The binder covers a patch of bacterial chorismate mutase where a polar loop runs into a helical stretch, beside a long helix near the end of the chain. Valine, isoleucine and methionine side chains lie exposed here among charged ones.

Target sequence: MVEDKLPQTLDEVREAIDGLDKELIELLARRQKLVRQAGRLKPKNDVQAVSAPERVAQVIASRRAYAEKVGLSPEVAEAVWRSMIDAFIKLEMETNRTDGA

The starting design is a helical minibinder of 92 residues: GPLTPEERRNTRELVEVITRWYESFRRRYENGEGTTAEILAAALEDAGVSESSYRYYKAMFESIMDKARGDPDVVLQKVQELIDELERELAQ

Folding the sequences together gives this model.
């Protein structure tokens, strides 16, 4: 393990987390563009397609499994992806209502 | 542009659910049956939304609540405007 690479003070830990959060925001901005495109590609007002319950269940299971492989708590992964998916469904719904195929 | 047959069916179903939600929300609000957030959630149950569509409708009404800044009279106004807009699209 590379424990010697971890920051040694609380201030350094917080600074490192702040840096990671910037990368996460950039990735979320890219995800947002894809979610809006999904809304445009689905028929207008297609409640079932936007809600996507089977896809959501598959994504949660997949992200939990990958979390285990890379040493992230599966419970953390699930909580984050559920919240993120709920937030992005709002954006997809708005796009689908105005710009749907 | 005009709605396709599939989009017309989707839009009609959407209007039906939103109308059931509206009537439940209005009734509960007029009866003082809780906070605006509690009444919103109860109206979702009353509207009979399926498990498969739940995330869509929850997202819709929560977004309207946020835009209304939690004011139930504004929520009702915005939902009525949405119903009117969708009905106009169906009439075309």
């Amino acid at each position: 393990m590379v424990e010697d690479k971890l920051p040694q003070t609380l201030d350094e830990v917080r600074e490192a987390i702040d840096g990671l959060d910037k990368e996460l925001i950039e990735l979320l901005a890219r995800r947002q563009k894809l979610v809006r495109q999904a809304g445009r590609l689905k028929p207008k007002n297609d409640v079932q397609a936007v809600s996507a319950p089977e896809r959501v269940a598959q994504v949660i299971a997949s992200r939990r499994a990958y979390a285990e492989k890379v040493g992230l708590s599966p419970e953390v992964a699930e909580a984050v992806w559920r919240s993120m998916i709920d937030a992005f469904i709002k954006l997809e719904m708005e796009t689908n209502r105005t710009d749907g195929a | 542009g005009p709605l396709t047959p599939e989009e017309r069916r989707n839009t009609r179903e959407l209007v039906e659910v939103i109308t059931r939600w509206y009537e439940s929300f209005r009734r509960r609000y007029e009866n003082g049956e809780g906070t605006t957030a509690e009444i919103l959630a109860a109206a979702l149950e009353d509207a009979g939304v399926s498990e498969s569509s739940y995330r869509y409708y929850k997202a819709m009404f929560e977004s309207i609540m946020d835009k209304a800044r939690g004011d139930p009279d504004v929520v009702l106004q915005k939902v009525q405007e949405l119903i009117d807009e969708l009905e106009r699209e169906l009439a075309q």

Binder helix 1 lies along the target loop from P43 to D46. Helix 3 crosses target V47, V50, I89 and M93, and helix 4 reaches target K44. All structures and binding effects described here are computed predictions, not measurements. Each candidate is made from the parent sequence, meaning the best design so far, and every change is in the binder.

## Candidate 1: M60L

Binder M60, on helix 3, rests against target M93. With leucine in its place, predicted affinity is essentially unchanged, and the parent sequence keeps methionine. L60 meets the same target residue, so either hydrophobic side chain seems to serve.

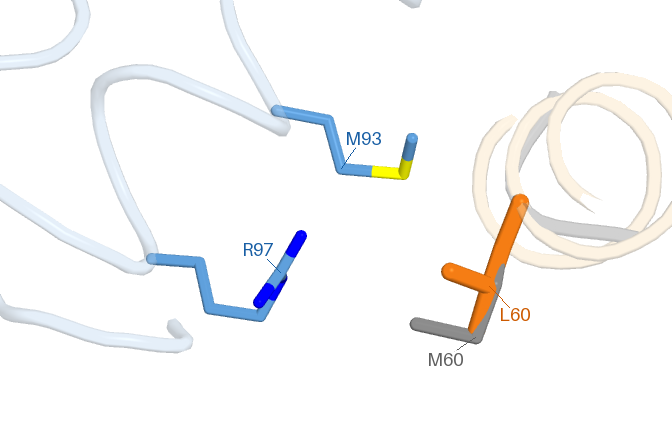
M60L beside target M93 and R97, with the old side chain gray, the new one orange and target residues blue. Only one of the repeated predictions is pictured each time, with dashes for its possible hydrogen bonds; the description keeps to bonds found in a majority of the models.

## Candidate 2: S63D

S63D puts an acid on helix 3, where serine only grazes target E94. The modelled interaction gets stronger, and this becomes the parent sequence. D63 lies against target K90, binder L82 gains contact with target R97, and binder R55 is no longer close to the like-charged target R82. A negative charge near the lysine plausibly helps, although this model shows no salt bridge between them.

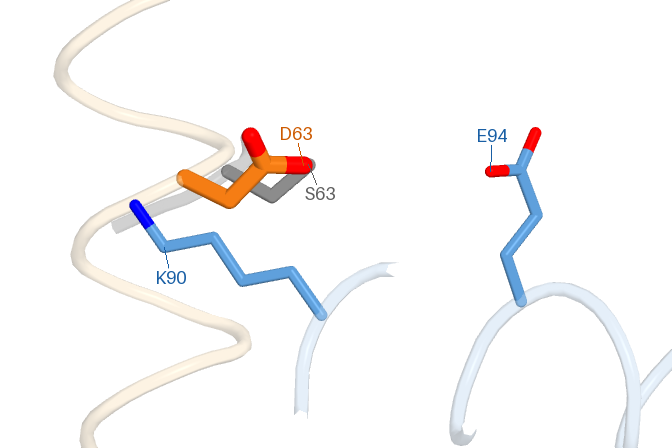
S63D with target K90 and E94.

## Candidate 3: L14A

On helix 1, L14 leans on target N45. Trimming it to alanine makes predicted affinity fall sharply, and the binder can no longer be placed reliably on the target. Leucine's bulk probably helps seat the helix against the loop, which a methyl group may be too short to do.

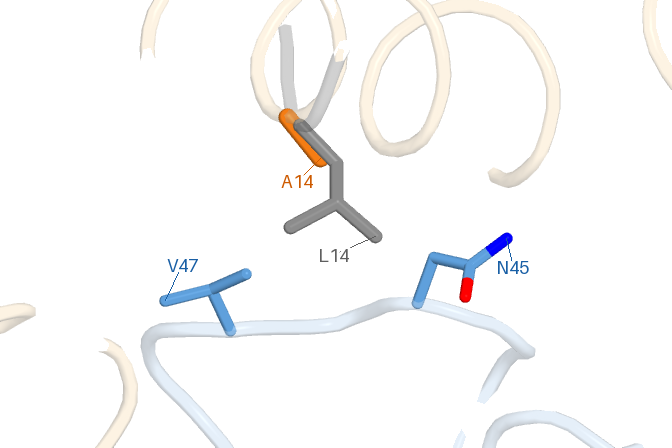
L14A with target N45 and V47.

## Candidate 4: E7K, T11N, Y56W and M60L

E7K and T11N replace residues that hydrogen bond to the target's K44 backbone and N45, respectively; E7 also touches target P43. Y56W enlarges a ring lying on target V47, V50 and M93, and M60L alters another partner of M93. Together they are predicted to destabilize the complex greatly. No dependable binding arrangement emerges. M60L was neutral alone, which points toward the other changes without singling one out.

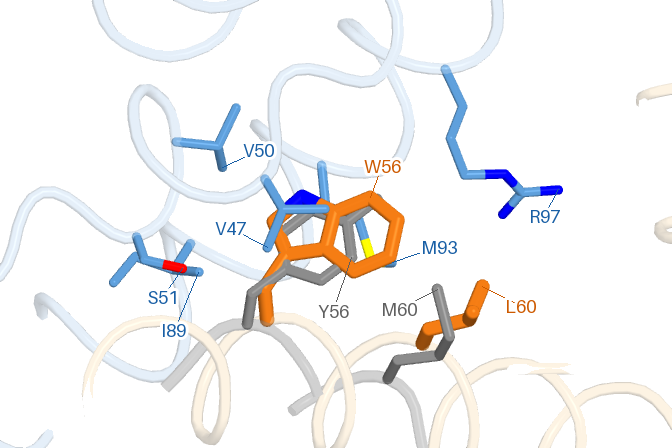
Y56W and M60L among target V47, V50, S51, I89, M93 and R97.

## Candidate 5: N10G

Binder N10 hydrogen bonds to the backbone of target K44 and sits against N45. N10G removes its side chain, and the modelled interaction gets much weaker. Glycine merely brushes target N45, and binder L82 leaves target R97. A new salt bridge from binder D63 to target K90 does not compensate. The lost hydrogen bond is a likely cause, and glycine may also loosen helix 1.

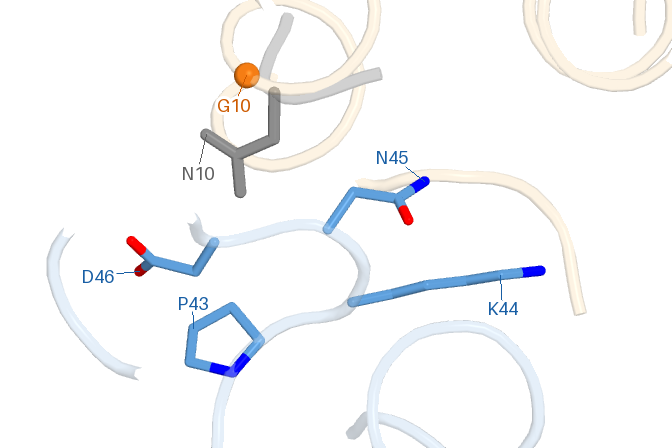
N10G beside target P43, K44, N45 and D46.

## Candidate 6: Y56M

Y56M substitutes a flexible chain for the ring that spans target V47, V50 and M93. Predicted affinity decreases steeply, leaving the binder's position uncertain. Hydrophobic character alone appears insufficient: a flat, rigid ring may be what bridges these separate parts of the target.

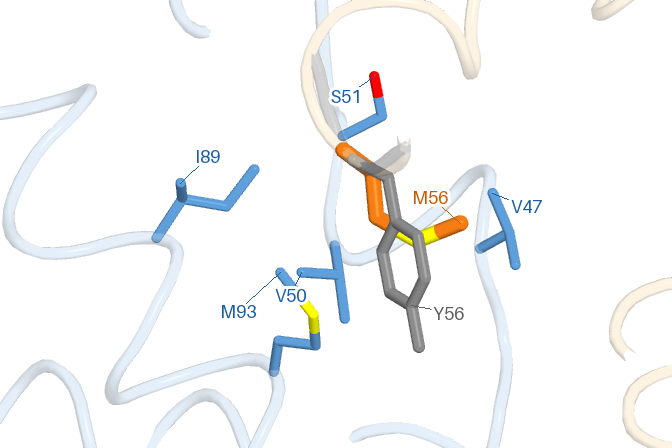
Y56M laid onto the parent's pose, with target V47, V50, S51, I89 and M93.

## Candidate 7: E7W

Binder E7 lies along target P43 and K44 and hydrogen bonds to the K44 backbone. With tryptophan there, the candidate is expected to be a weaker binder. W7 still touches K44 but gives up P43 and the hydrogen bond, suggesting that polar fit matters more here than size. Elsewhere, binder D63 forms a salt bridge with target K90, while binder R55 nears the positive target R82.

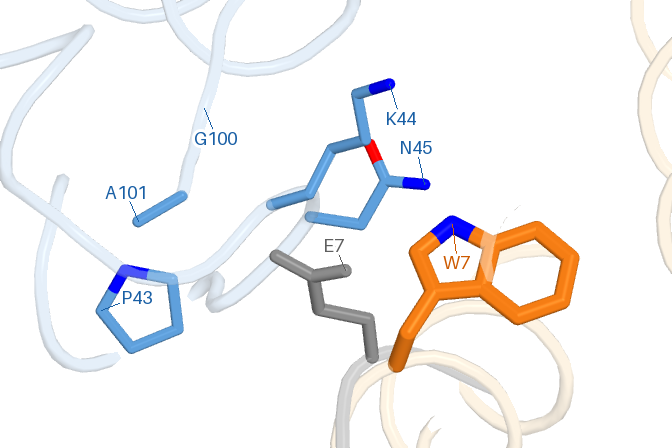
E7W with target P43, K44, N45, G100 and A101.

## Candidate 8: P2K, A59Y, M60L and E89D

P2K alters a loop residue with no lasting target contact, and A59Y enlarges one that just reaches target I89, K90 and M93. M60L returns beside target M93, while E89D shortens an acid that skims target K44, N45 and R97. Predicted affinity falls.

Y59 fits against target D86, I89, K90 and M93 and hydrogen bonds to D86, but L60 makes only glancing contact and D89 has no steady partner. Those losses may outweigh the new packing, though the effects cannot be separated.

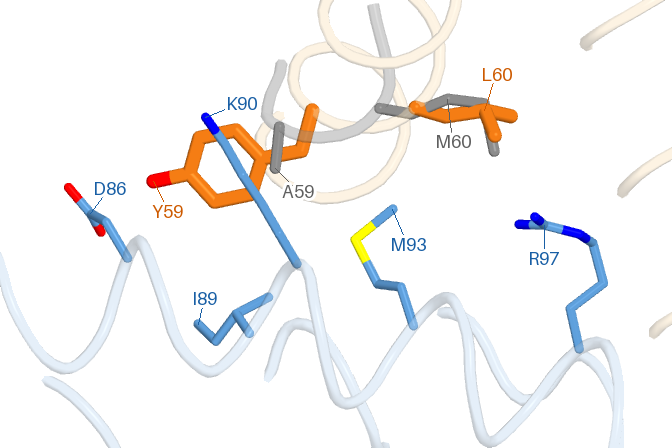
A59Y and M60L with target D86, I89, K90, M93 and R97.

## Candidate 9: S52K, A59S, M60L and D63S

S52K replaces a serine that hydrogen bonds to target Q48 and, through its backbone, to S51. A59S makes a lightly engaged alanine polar, M60L again faces target M93, and D63S removes the acid beside target K90. The modelled interaction gets weaker.

K52 touches target Q48 and P53 but keeps only the backbone hydrogen bond. S59 meets target K90, L60 stays on M93, and S63 hardly reaches E94. Undoing the helpful S63D probably explains part of the decline.

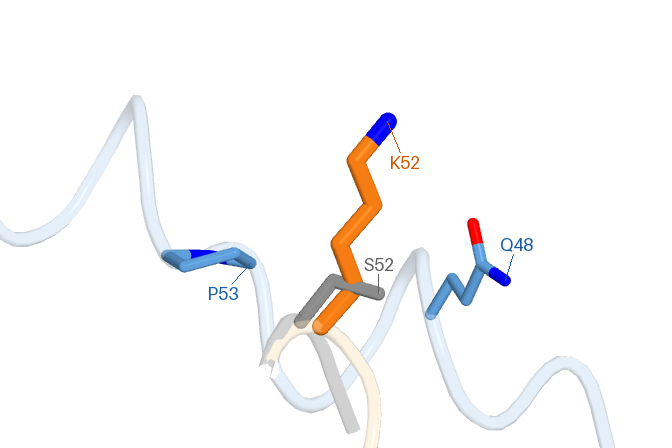
S52K with target Q48 and P53.

## Candidate 10: N10D

N10D keeps the shape of the asparagine that contacts target N45 and the K44 backbone, but turns its amide into a carboxylate. This is predicted to destabilize the complex severely, and no trustworthy placement results. Asparagine can donate a hydrogen bond to a backbone carbonyl and charged aspartate cannot, which may be the decisive difference.

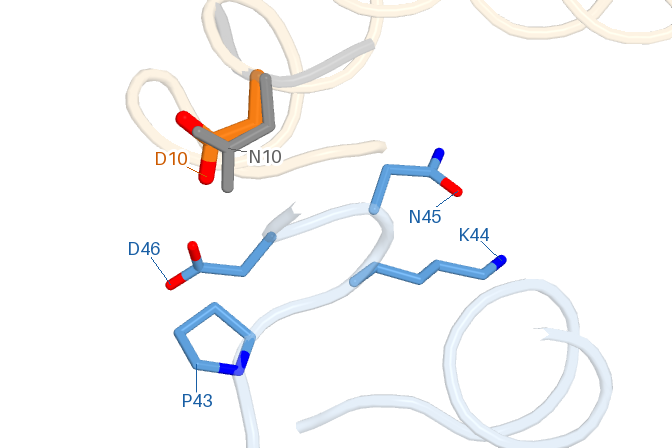
N10D laid onto the parent's pose, with target P43, K44, N45 and D46.

## Candidate 11: L82S

On helix 4, L82 rests on target R97. Changing it to serine lowers predicted affinity by a wide margin, and the binding geometry becomes unclear. Leucine can cover the hydrocarbon stretch of an arginine and may also brace the binder's own helices; a small polar residue would probably do neither.

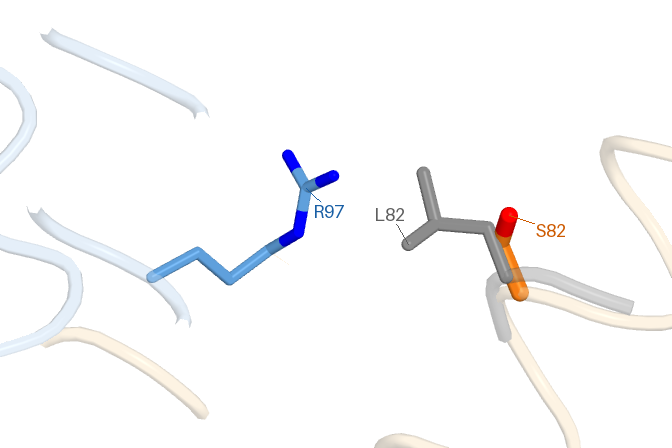
L82S overlaid on the parent's pose, beside target R97.

## Candidate 12: Y57L

Y57L exchanges the ring touching target V47 for a smaller, branched side chain. The candidate is expected to be a far weaker binder, with no well-defined position on the target. That modest contact hardly explains so large an effect, so the tyrosine may also support the binder's fold.

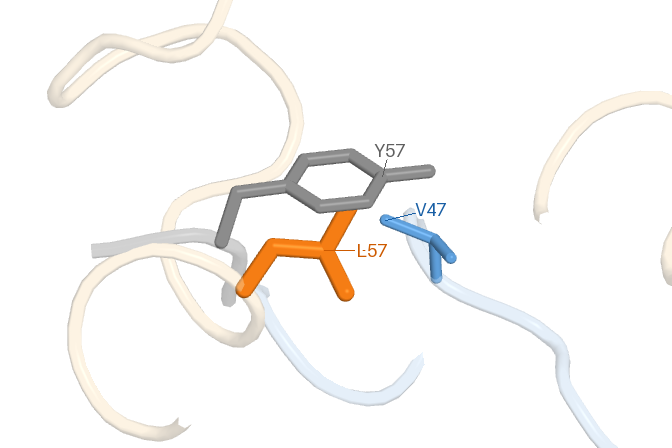
Y57L overlaid on the parent's pose, beside target V47.

## Candidate 13: S53F

Binder S53 sits just within reach of target V47, Q48 and S51. When phenylalanine takes its place, the modelled interaction gets far weaker and no convincing complex forms. The likeliest reading is that the gap has room for serine but not for a ring.

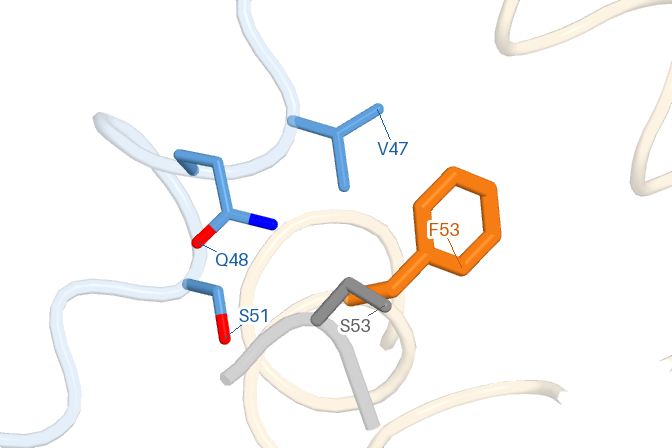
S53F laid onto the parent's pose, with target V47, Q48 and S51.

## Candidate 14: A59L

A59L extends the alanine that grazes target I89, K90 and M93. Predicted affinity rises, and the change joins S63D in the parent sequence. L59 settles against target D86, I89 and K90, although binder S52 loses its backbone hydrogen bond to target S51. Leucine seems to fill spare room along the target helix, where even charged residues offer hydrocarbon surface.

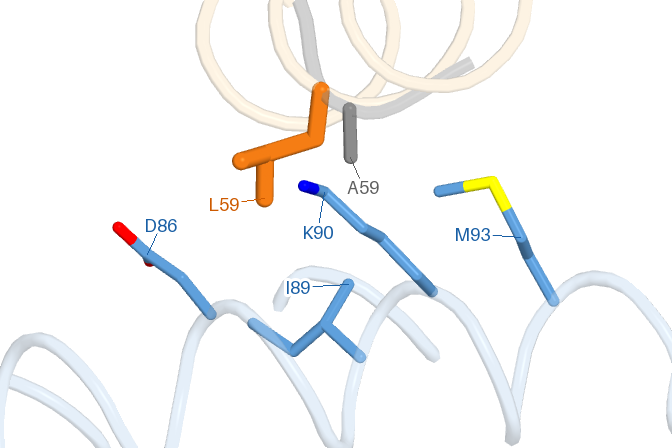
A59L with target D86, I89, K90 and M93.

## Candidate 15: N10F

N10F puts an aromatic ring where asparagine touches target N45 and bonds to the K44 backbone. Predicted affinity falls heavily, and the model cannot settle on a placement. Glycine, aspartate and phenylalanine all lack a side-chain hydrogen bond donor, which supports the idea that this loop needs the amide.

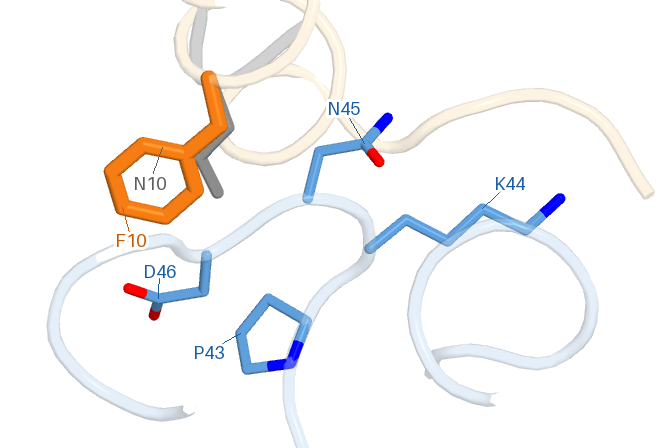
N10F laid onto the parent's pose, with target P43, K44, N45 and D46.

## Candidate 16: A41D, S52E, R55Y and M60L

A41D alters a helix 2 residue with no regular target contact. S52E replaces the serine bonded to target Q48, R55Y the arginine salt-bridged to target D86, and M60L the methionine on target M93. The set is predicted to stabilize the complex, and all four enter the parent sequence.

Y55 hydrogen bonds to target D86 while covering S51, P53 and I89. D41 stays uninvolved, E52 only skims target Q48 and P53, and L60 keeps M93. Binder L59 now reaches target M93 and binder D66 pairs with target K90, while binder Y57 loses target V47. Tyrosine's mix of packing and hydrogen bonding is a plausible contributor, but no candidate isolates it.

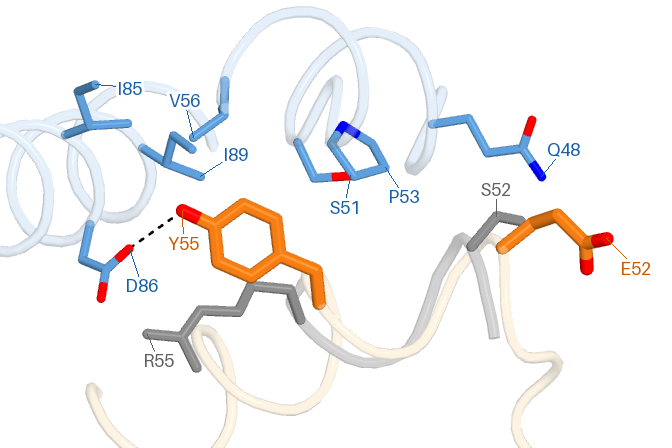
R55Y and S52E with target Q48, S51, P53, V56, I85, D86 and I89.

## Candidate 17: E6N, E7H, L60A and E89D

E6N neutralizes an acid that touches target P43 near the like-charged D46, and E7H replaces the glutamate on target P43 and K44. L60A shrinks a partner of target M93, and E89D shortens an acid now salt-bridged to target K44. Predicted affinity decreases.

N6 scarcely reaches P43. H7 touches target K44 and A101, its hydrogen bond shifting to the A101 backbone. A60 still meets M93, but D89 loses the salt bridge. A looser hold on the target loop may be responsible, despite contacts gained by binder E52 with target Q48 and binder Y57 with target V47.

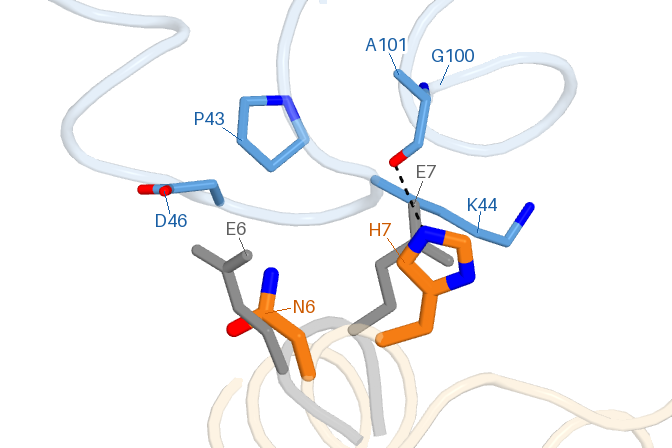
E7H and E6N with target P43, K44, D46, G100 and A101.

## Candidate 18: N31R, Y55R, L59Y and L82M

N31R alters a residue with no steady target partner, and Y55R removes the ring on target S51, P53, D86 and I89. L59Y and L82M replace the leucines on target D86, I89, K90 and M93, and on target R97, respectively. The modelled interaction gets much weaker.

R55 regains its salt bridge to target D86 but sits near the positive R82. Y59 keeps leucine's contacts and hydrogen bonds to D86, while M82 only brushes R97. Binder D63 and D66 both lose target K90, and binder Y56 loses target S51. These scattered losses may add up, with no single change clearly to blame.

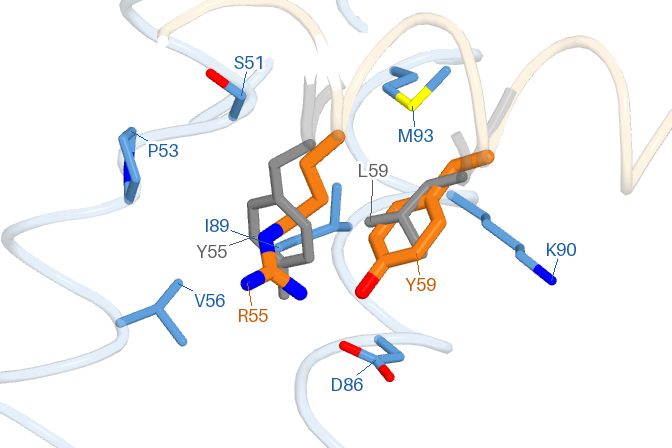
L59Y and Y55R with target S51, P53, V56, D86, I89, K90 and M93.

## What the predictions favor

The best design is candidate 16, which carries A41D, S52E, R55Y, A59L, M60L and S63D. Its interface is modelled with confidence, and it is expected to be a far stronger binder than the starting design.

Final sequence: GPLTPEERRNTRELVEVITRWYESFRRRYENGEGTTAEILDAALEDAGVSEESYYYYKLLFEDIMDKARGDPDVVLQKVQELIDELERELAQ

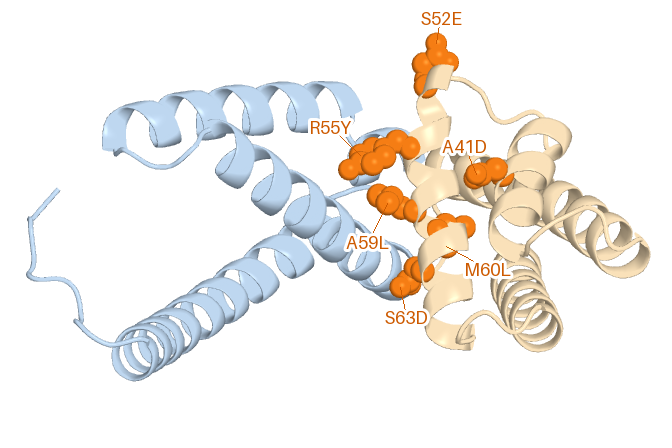
The whole final complex, with the target pale blue, the binder pale orange and side chains that differ from the start as orange spheres.

Against the target loop, the predictions favor precise polar contacts: binder N10 above all, with E7 also bonding to the backbone and L14 supplying bulk. Binder T11 and E89 contact this loop too, though neither is tested alone.

Across the target helices, they favor tyrosine at binder positions 56 and 57 and leucine at 59 and 82. Position 60 accepts methionine or leucine, and Y55 looks useful within its group of changes. At the rim, an acid at binder position 63 suits target K90, alongside salt bridges from binder D66 to target K90 and binder K67 to target E94.

The changes to avoid are replacing the amide at binder position 10, shrinking L14 or L82, stripping the rings from Y56 or Y57, and putting large aromatics at 7 or 53. Added bulk is favored where there appears to be room for it, as with leucine at 59.